# Designing a minibinder against the RRM domain of hnRNP L-like

The target, an RNA recognition motif (RRM) of human heterogeneous nuclear ribonucleoprotein L-like: NKVLLLSIQNPLYPITVDVLYTVCNPVGKVQRIVIFKRNGIQAMVEFESVLCAQKAKAALNGADIYAGCCTLKIEYARP

The starting design, a minibinder of 74 residues: GKKELIRIKVGKYEIEEEIAYKVSPLEALEKYKRALEMFIMAIRMSKDRDKKAIKEAKKLIKIIEKLIEEVKSQ

Computed backbone of the complex, before any changes:
Amino acid sequence: NKVLLLSIQNPLYPITVDVLYTVCNPVGKVQRIVIFKRNGIQAMVEFESVLCAQKAKAALNGADIYAGCCTLKIEYARP
Amino acid sequence: GKKELIRIKVGKYEIEEEIAYKVSPLEALEKYKRALEMFIMAIRMSKDRDKKAIKEAKKLIKIIEKLIEEVKSQ
């Protein structure tokens, strides 16, 4: 699957499409990003390929977008 | 090129997507449809599995599909 679900934990700073693109695109080419906001922040990121998604998940899962916060929890999306 | 931010509200949720500036009406509609499809995937993966939000998103997708067909048949 080339789509990942990103859940952002402890989002102390704004999480925008541009921020997520900047973080994801170097580790796996991004095709599109959709952010969902309610009481928390989640995003679906569609990559160019399954390999791109695999690389991004491996590189970024558990990483903080900003030091000490905004931690990425990454799962493969299920259709 | 320049990008626009689109926002879609489905119940209590707000969906945001960035699209290229000055895309065609058909291209915009296809992007709205895909954003709603990805939203449904996210809700299905959540613990609460908000069925009402899914039904609302599916209604919007059907409306968009009809609009796409109208644009194509002009």

The site lay mainly on the target's β-sheet, where hydrophobic Leu5, Val34, Phe36 and Met44 were accompanied by charged Arg32, Lys37 and Glu46. Target loops contributed Arg38 and the stretch from Ala77 to Pro79. The binder paired its second strand with the backbone of target Ile35 and Lys37 and laid its first helix across the sheet.

Every structure and binding outcome described here was computed rather than measured. Each round made substitutions in the working design, the best binder up to that point, and only improvements were carried forward.

## The helix over the sheet

Round 1 made K31N in the helix, where Lys31 had hydrogen-bonded through its backbone to target Arg32, with their positive charges close together. Our calculations indicated that the substitution was roughly neutral toward complex formation, so lysine stayed. The variant could not be placed reliably on the target, leaving no structural explanation.

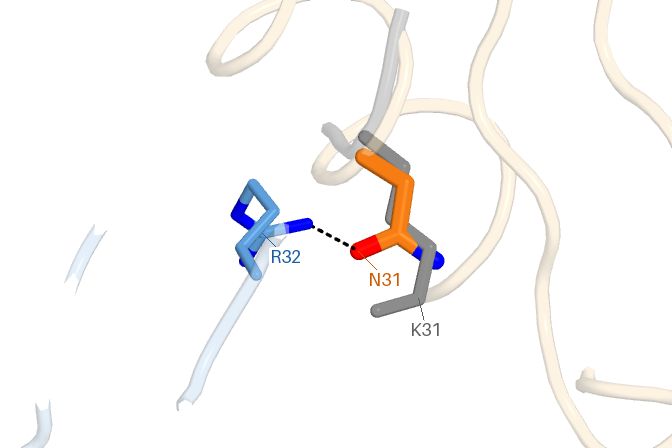
K31N beside target Arg32, with the old side chain in gray, the new one in orange and the target in blue. Dashes in these pictures mark polar contacts in a single prediction; the text follows the consensus of the predictions, so the two can differ.

Round 2 combined A42V and M45V. Binder Ala42 had rested against target Phe36 and Met44, and binder Met45 against target Leu5, Glu75 and Ala77. The predicted consequence was a loss of binding, and no dependable complex emerged. Valine suits helices poorly and may have been too bulky at 42 or too short at 45.

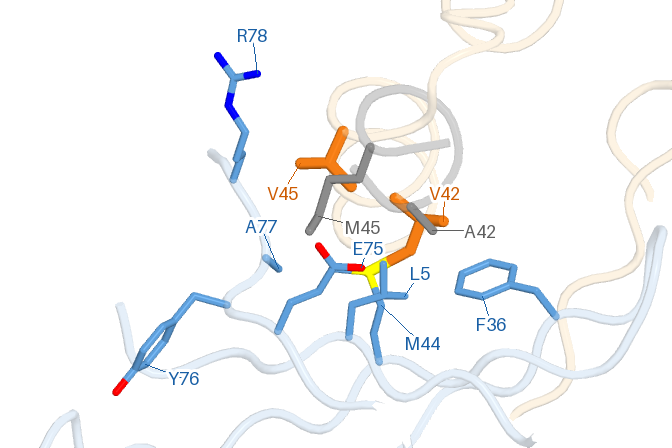
A42V and M45V among target residues including Leu5, Phe36, Met44, Glu75 and Ala77.

## The pairing strand and its surroundings

Round 3 introduced I15Q and E17D on the strand. Ile15 had touched target Phe36, while Glu17 had formed a salt bridge with target Arg32 and leaned on target Val34. The variant's modelled grip was looser than before, and its placement was uncertain. A polar group beside the aromatic ring or a shorter acid could have been responsible.

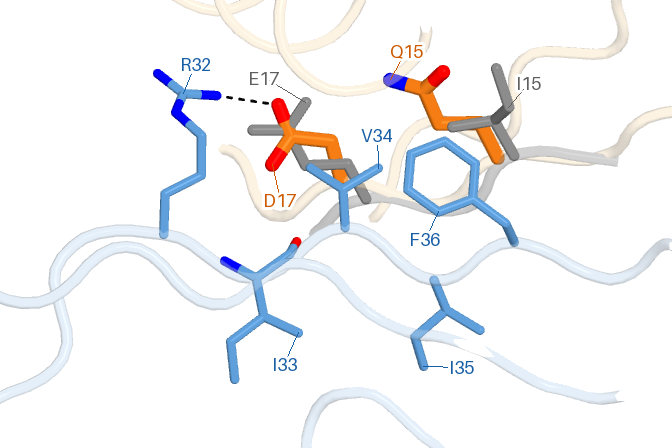
I15Q and E17D opposite the target strand from Arg32 to Phe36.

Round 4 paired E17A with M41S, trimming both the glutamate that met target Arg32 and Val34 and the helix methionine that touched target Pro79. The computed verdict for binding was impairment. No trustworthy arrangement was found, but either shortened side chain may have given up useful contact.

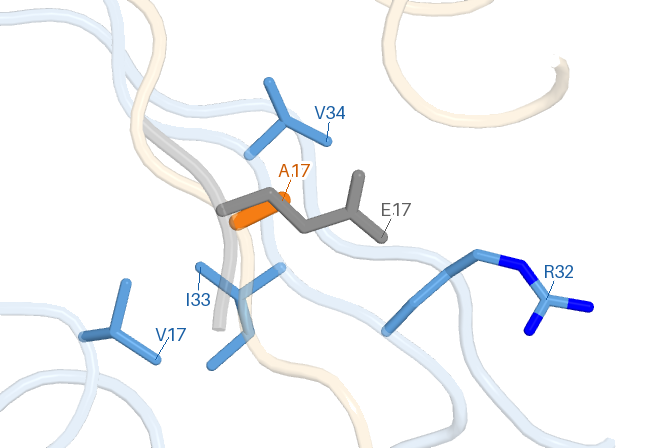
E17A near target Val17, Arg32, Ile33 and Val34.

Round 5 made E14I and F39L. Strand residue Glu14 had shared a backbone hydrogen bond with target Lys37, and helix residue Phe39 had lain against target Phe36. Our calculations indicated that the pair strongly favored complex formation, and both entered the working design. The new residues kept the same contacts, which therefore did not explain the gain. Isoleucine may have steadied the strand, or leucine may have fitted the ring better.

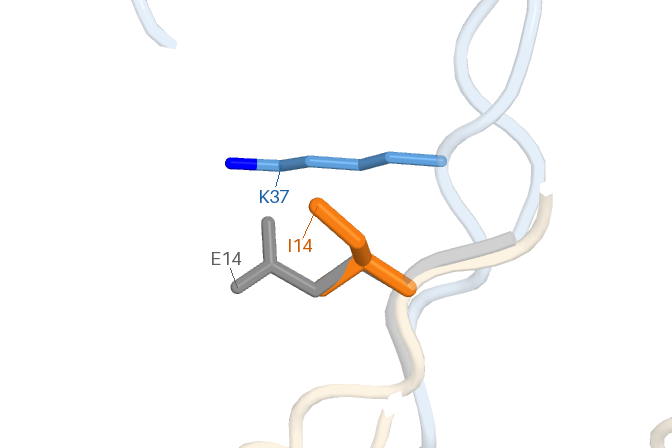
E14I beside target Lys37.

Round 6 tested G11Q in the loop before the strand, where Gly11 had made no lasting contact with the target. The predicted consequence was a large loss of binding, with no well-defined complex. Glycine can adopt backbone angles that strain other residues, and the loop may have needed that freedom.

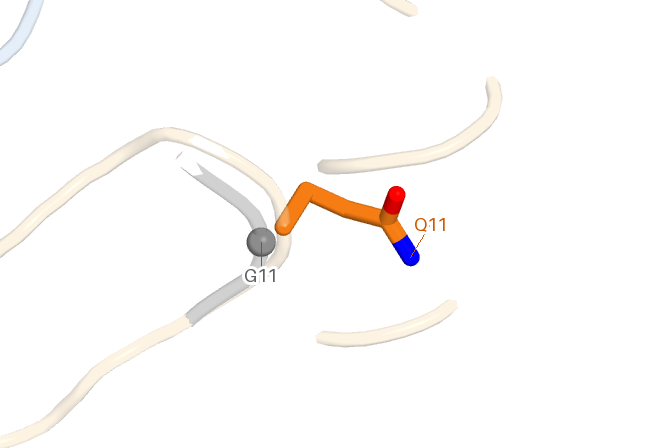
G11Q in the binder's loop, with no target residue near enough to be drawn.

Round 7 combined Y13F and E17T. Tyr13 had lain against target Arg38 and hydrogen-bonded to it, while Glu17 had engaged target Arg32 and Val34. The modelled grip was far looser, and the binding geometry was unresolved. Phenylalanine lacks the hydroxyl and threonine the charge, so either polar interaction might have been missed.

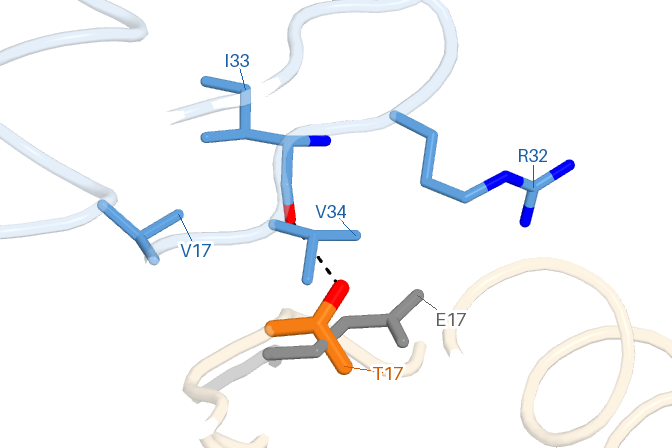
E17T near target Val17, Arg32, Ile33 and Val34.

Round 8 made I14T at the residue whose backbone paired with target Lys37. The computed verdict for binding was impairment, although that hydrogen bond survived. Both residues are β-branched and suit strands, so isoleucine's larger, nonpolar side chain may have mattered in a way the contacts did not reveal.

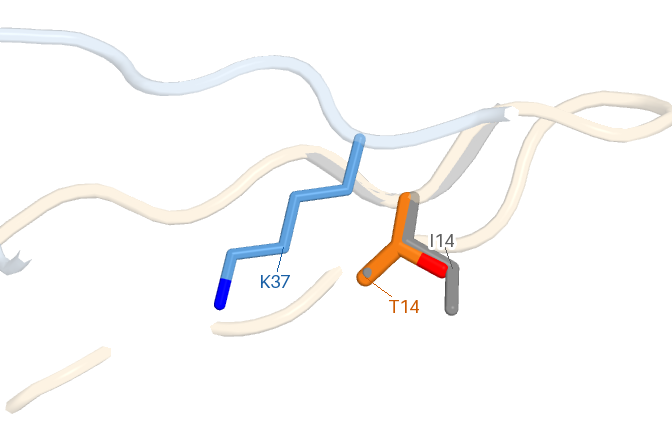
I14T beside target Lys37.

Round 9 tried E17T alone, again replacing the glutamate that met target Arg32 and Val34. Our calculations indicated that it was about neutral toward complex formation, and it was not adopted. Thr17 still touched target Val34 and traded the salt bridge for a hydrogen bond to the backbone of target Ile33, perhaps an even exchange. Binder Lys31 lost its bond to target Arg32 and lay near its like charge, while binder Met41 left target Met44. In hindsight, the loss in round 7 pointed to Y13F, alone or in combination with E17T.

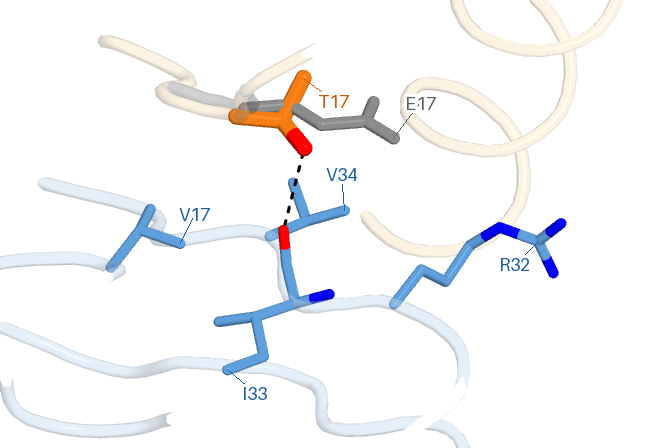
E17T facing target Val17, Arg32, Ile33 and Val34.

## The charged borders and the hydrophobic patch

Round 10 introduced E16D and R34G. Glu16 had paired with the backbone of target Ile35 and lain along target Lys37 in a salt bridge. Helix residue Arg34 had touched target Arg32 despite their like charges and formed a salt bridge with target Glu46. The predicted consequence was a large loss of binding. Asp16 kept both polar interactions but lost the packing, Gly34 only grazed target Arg32, and binder Arg7 came near the like charge of target Lys37. Reduced contact or a helix loosened by glycine could have accounted for the result.

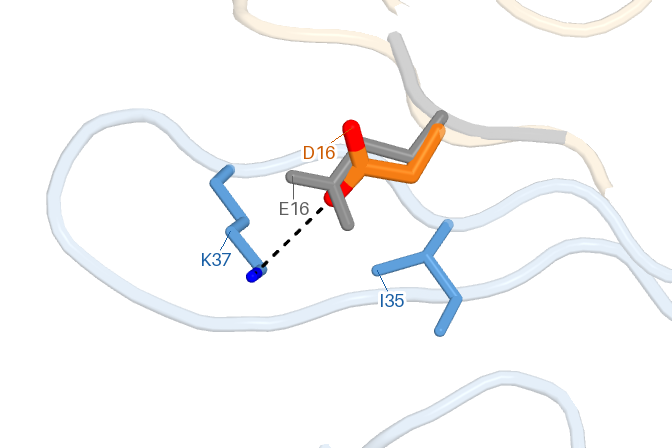
E16D alongside target Ile35 and Lys37.

Round 11 made I15S and E17D, changing the strand residues that had met target Phe36 and target Arg32 and Val34, respectively. The modelled grip was much looser, with no reliable placement. As in round 3, a polar residue at 15 may have left the ring poorly covered, but both rounds included E17D, so the cause remained open.

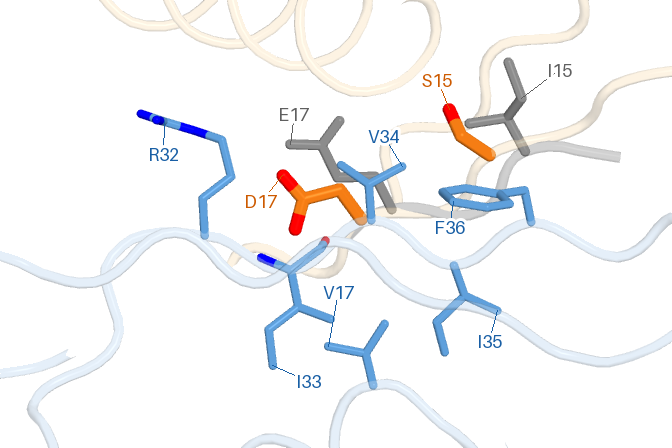
I15S and E17D opposite target Val17 and the strand from Arg32 to Phe36.

Round 12 combined K31E and L39Y in the helix. Lys31 had bonded through its backbone to target Arg32, and Leu39 had touched target Phe36. The computed verdict for binding was severe impairment. Glu31 nevertheless formed a salt bridge with target Arg32, Tyr39 reached target Phe36 and Arg38, and new packing appeared elsewhere. However, binder Lys12 left target Arg38, and binder Ile14 lost its backbone bond to target Lys37. The larger tyrosine may have pried up that end of the strand, although it was never tested alone.

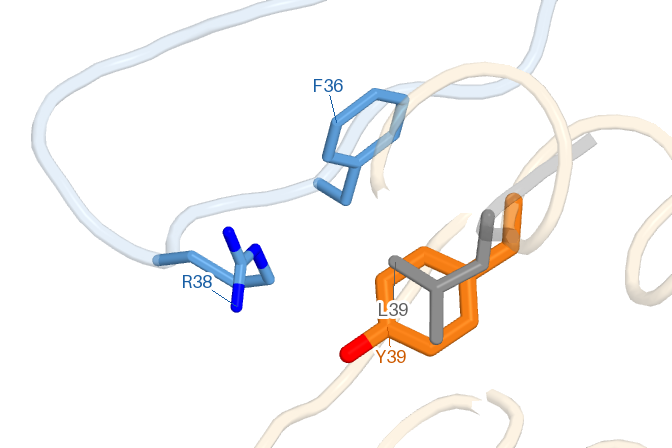
L39Y beside target Phe36 and Arg38.

Round 13 paired K12E with M41D. Loop residue Lys12 had rested against the similarly charged target Arg38, and Met41 against target Met44, Arg78 and Pro79. Our calculations indicated that the pair strongly disfavored complex formation, and the contacts could not be established. Any benefit from reversing the charge at 12 may have been outweighed by placing a short acid against a largely nonpolar surface.

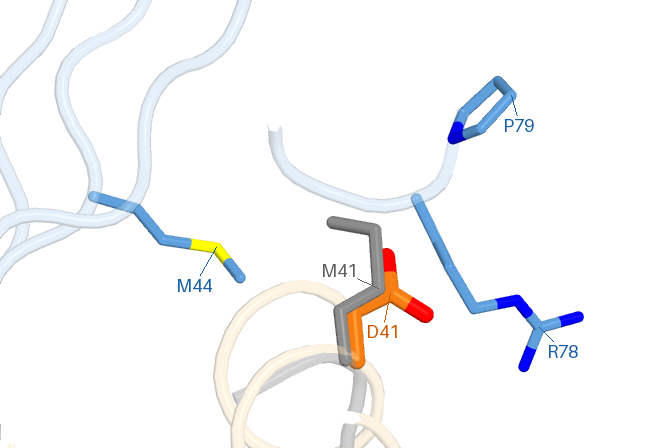
M41D near target Met44, Arg78 and Pro79.

## Strand and helix along target Arg32 to Lys37

Round 14 tested K31W, replacing the lysine whose backbone bonded to target Arg32. The predicted consequence was a large loss of binding. The model settled on no clear arrangement, so crowding by the bulky indole was only a possible reason.

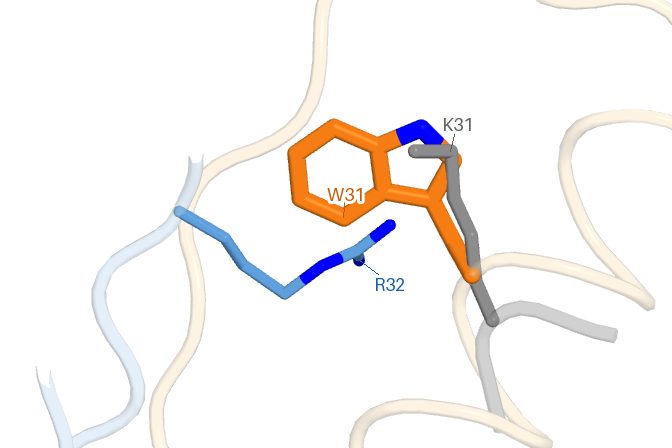
K31W beside target Arg32.

Round 15 made E17R, reversing the charge of the residue that had met target Arg32 and Val34. The modelled grip was far looser, and the binder's position was uncertain. A long, positive side chain was probably repelled by the target's arginine.

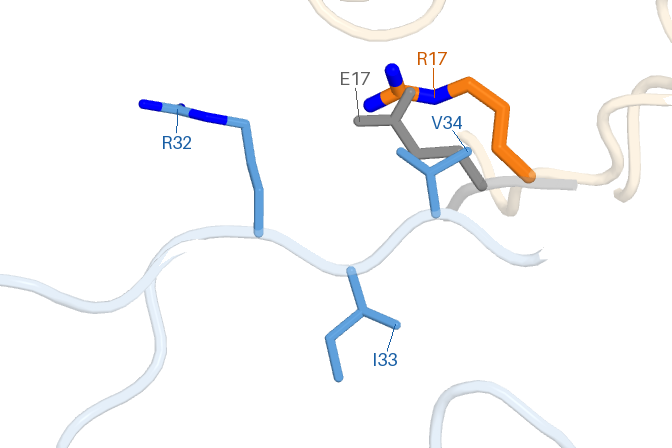
E17R near target Arg32, Ile33 and Val34.

Round 16 introduced R34Y, where the binder's arginine had touched target Arg32 and bridged to target Glu46. The computed verdict for binding was improvement, and Tyr34 joined the working design. It lay against target Arg32 and Val34 and hydrogen-bonded to target Glu46. Binder Met38 also gained contact with target Phe36, and binder Met41 with target Ala77, while binder Glu17 and Lys31 lost their bonds to target Arg32. Tyrosine probably relieved repulsion while supplying packing and a polar partner, which glycine in round 10 could not supply.

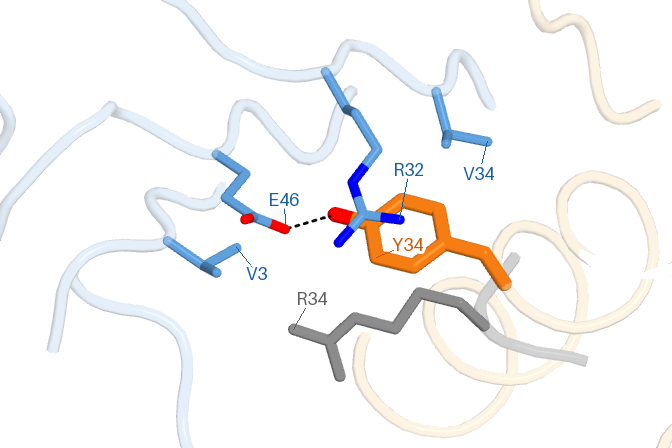
R34Y among target Val3, Arg32, Val34 and Glu46.

Round 17 tested E16I. Glu16 had paired with the backbone of target Ile35 and held target Lys37 through packing and a salt bridge. Our calculations indicated that the substitution strongly disfavored complex formation. Ile16 kept the backbone bond and the packing, so the missing salt bridge was the likely cause. The same exchange had been part of a gain only two residues away, at a position with no salt bridge to the target to lose.

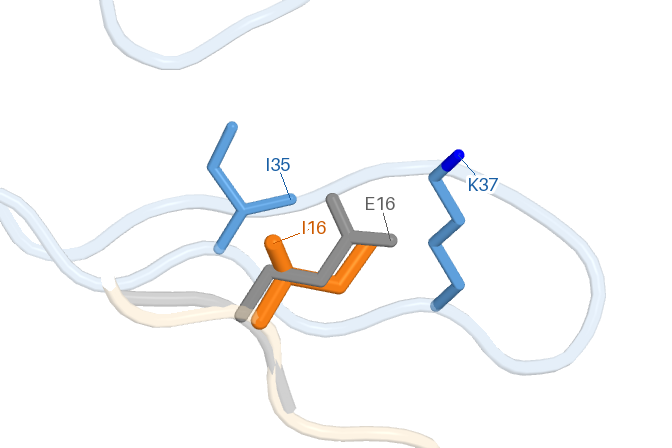
E16I alongside target Ile35 and Lys37.

Round 18 returned to E17T, now in a design where Glu17 touched only target Val34. The predicted consequence was a gain in binding, and the substitution was kept. Thr17 retained that contact and added a hydrogen bond to the backbone of target Ile33. In round 9 this bond had come at the price of a salt bridge. After R34Y the bridge was already gone, which probably made the same substitution a net benefit.

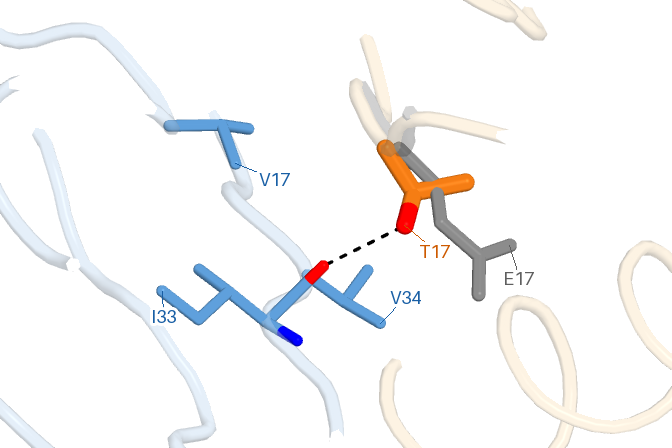
E17T near target Val17, Ile33 and Val34.

## The whole interface

The best design overall carried E14I, E17T, R34Y and F39L and was predicted to bind far better than the starting design. Its interface was modelled with confidence and also included salt bridges from binder loop residues Asp48 and Asp50 to target Arg38.

Its sequence: GKKELIRIKVGKYIIETEIAYKVSPLEALEKYKYALEMLIMAIRMSKDRDKKAIKEAKKLIKIIEKLIEEVKSQ

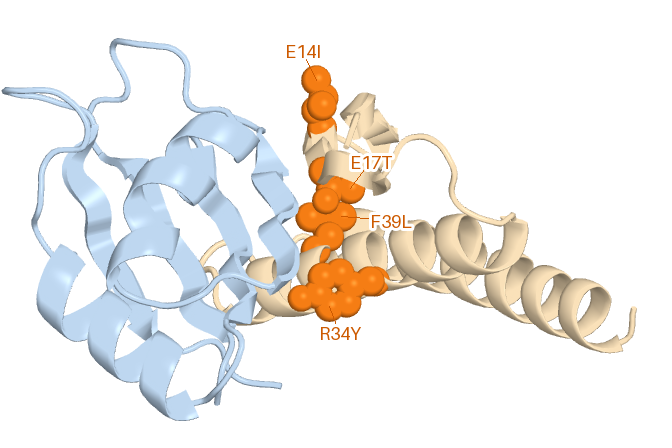
The final complex, with the target in pale blue, the binder in pale orange and the side chains that differ from the start as orange spheres.

The predictions favored a binder strand paired with the target's backbone through positions 14 and 16. Isoleucine did best at 14, and glutamate at 16, where it met target Lys37. Threonine at 17 bonded to target Ile33 and helped once Tyr34 was present. The results also supported keeping Gly11 in the loop and, less directly, Tyr13 against target Arg38 and hydrophobic Ile15 against target Phe36.

On the helix, the predictions favored tyrosine at 34, touching target Arg32, Val34 and Glu46. Binder Ala35, Met38, Leu39, Met41, Ala42 and Met45 formed a nonpolar face over the sheet and adjoining loop, although none was tested singly. The substitutions to avoid were those that put arginine at 17, tryptophan at 31 or glutamine at 11, or removed the acid at 16. Paired substitutions also cautioned against making hydrophobic contacts short or polar, and against gaining side-chain contacts at the expense of backbone pairing.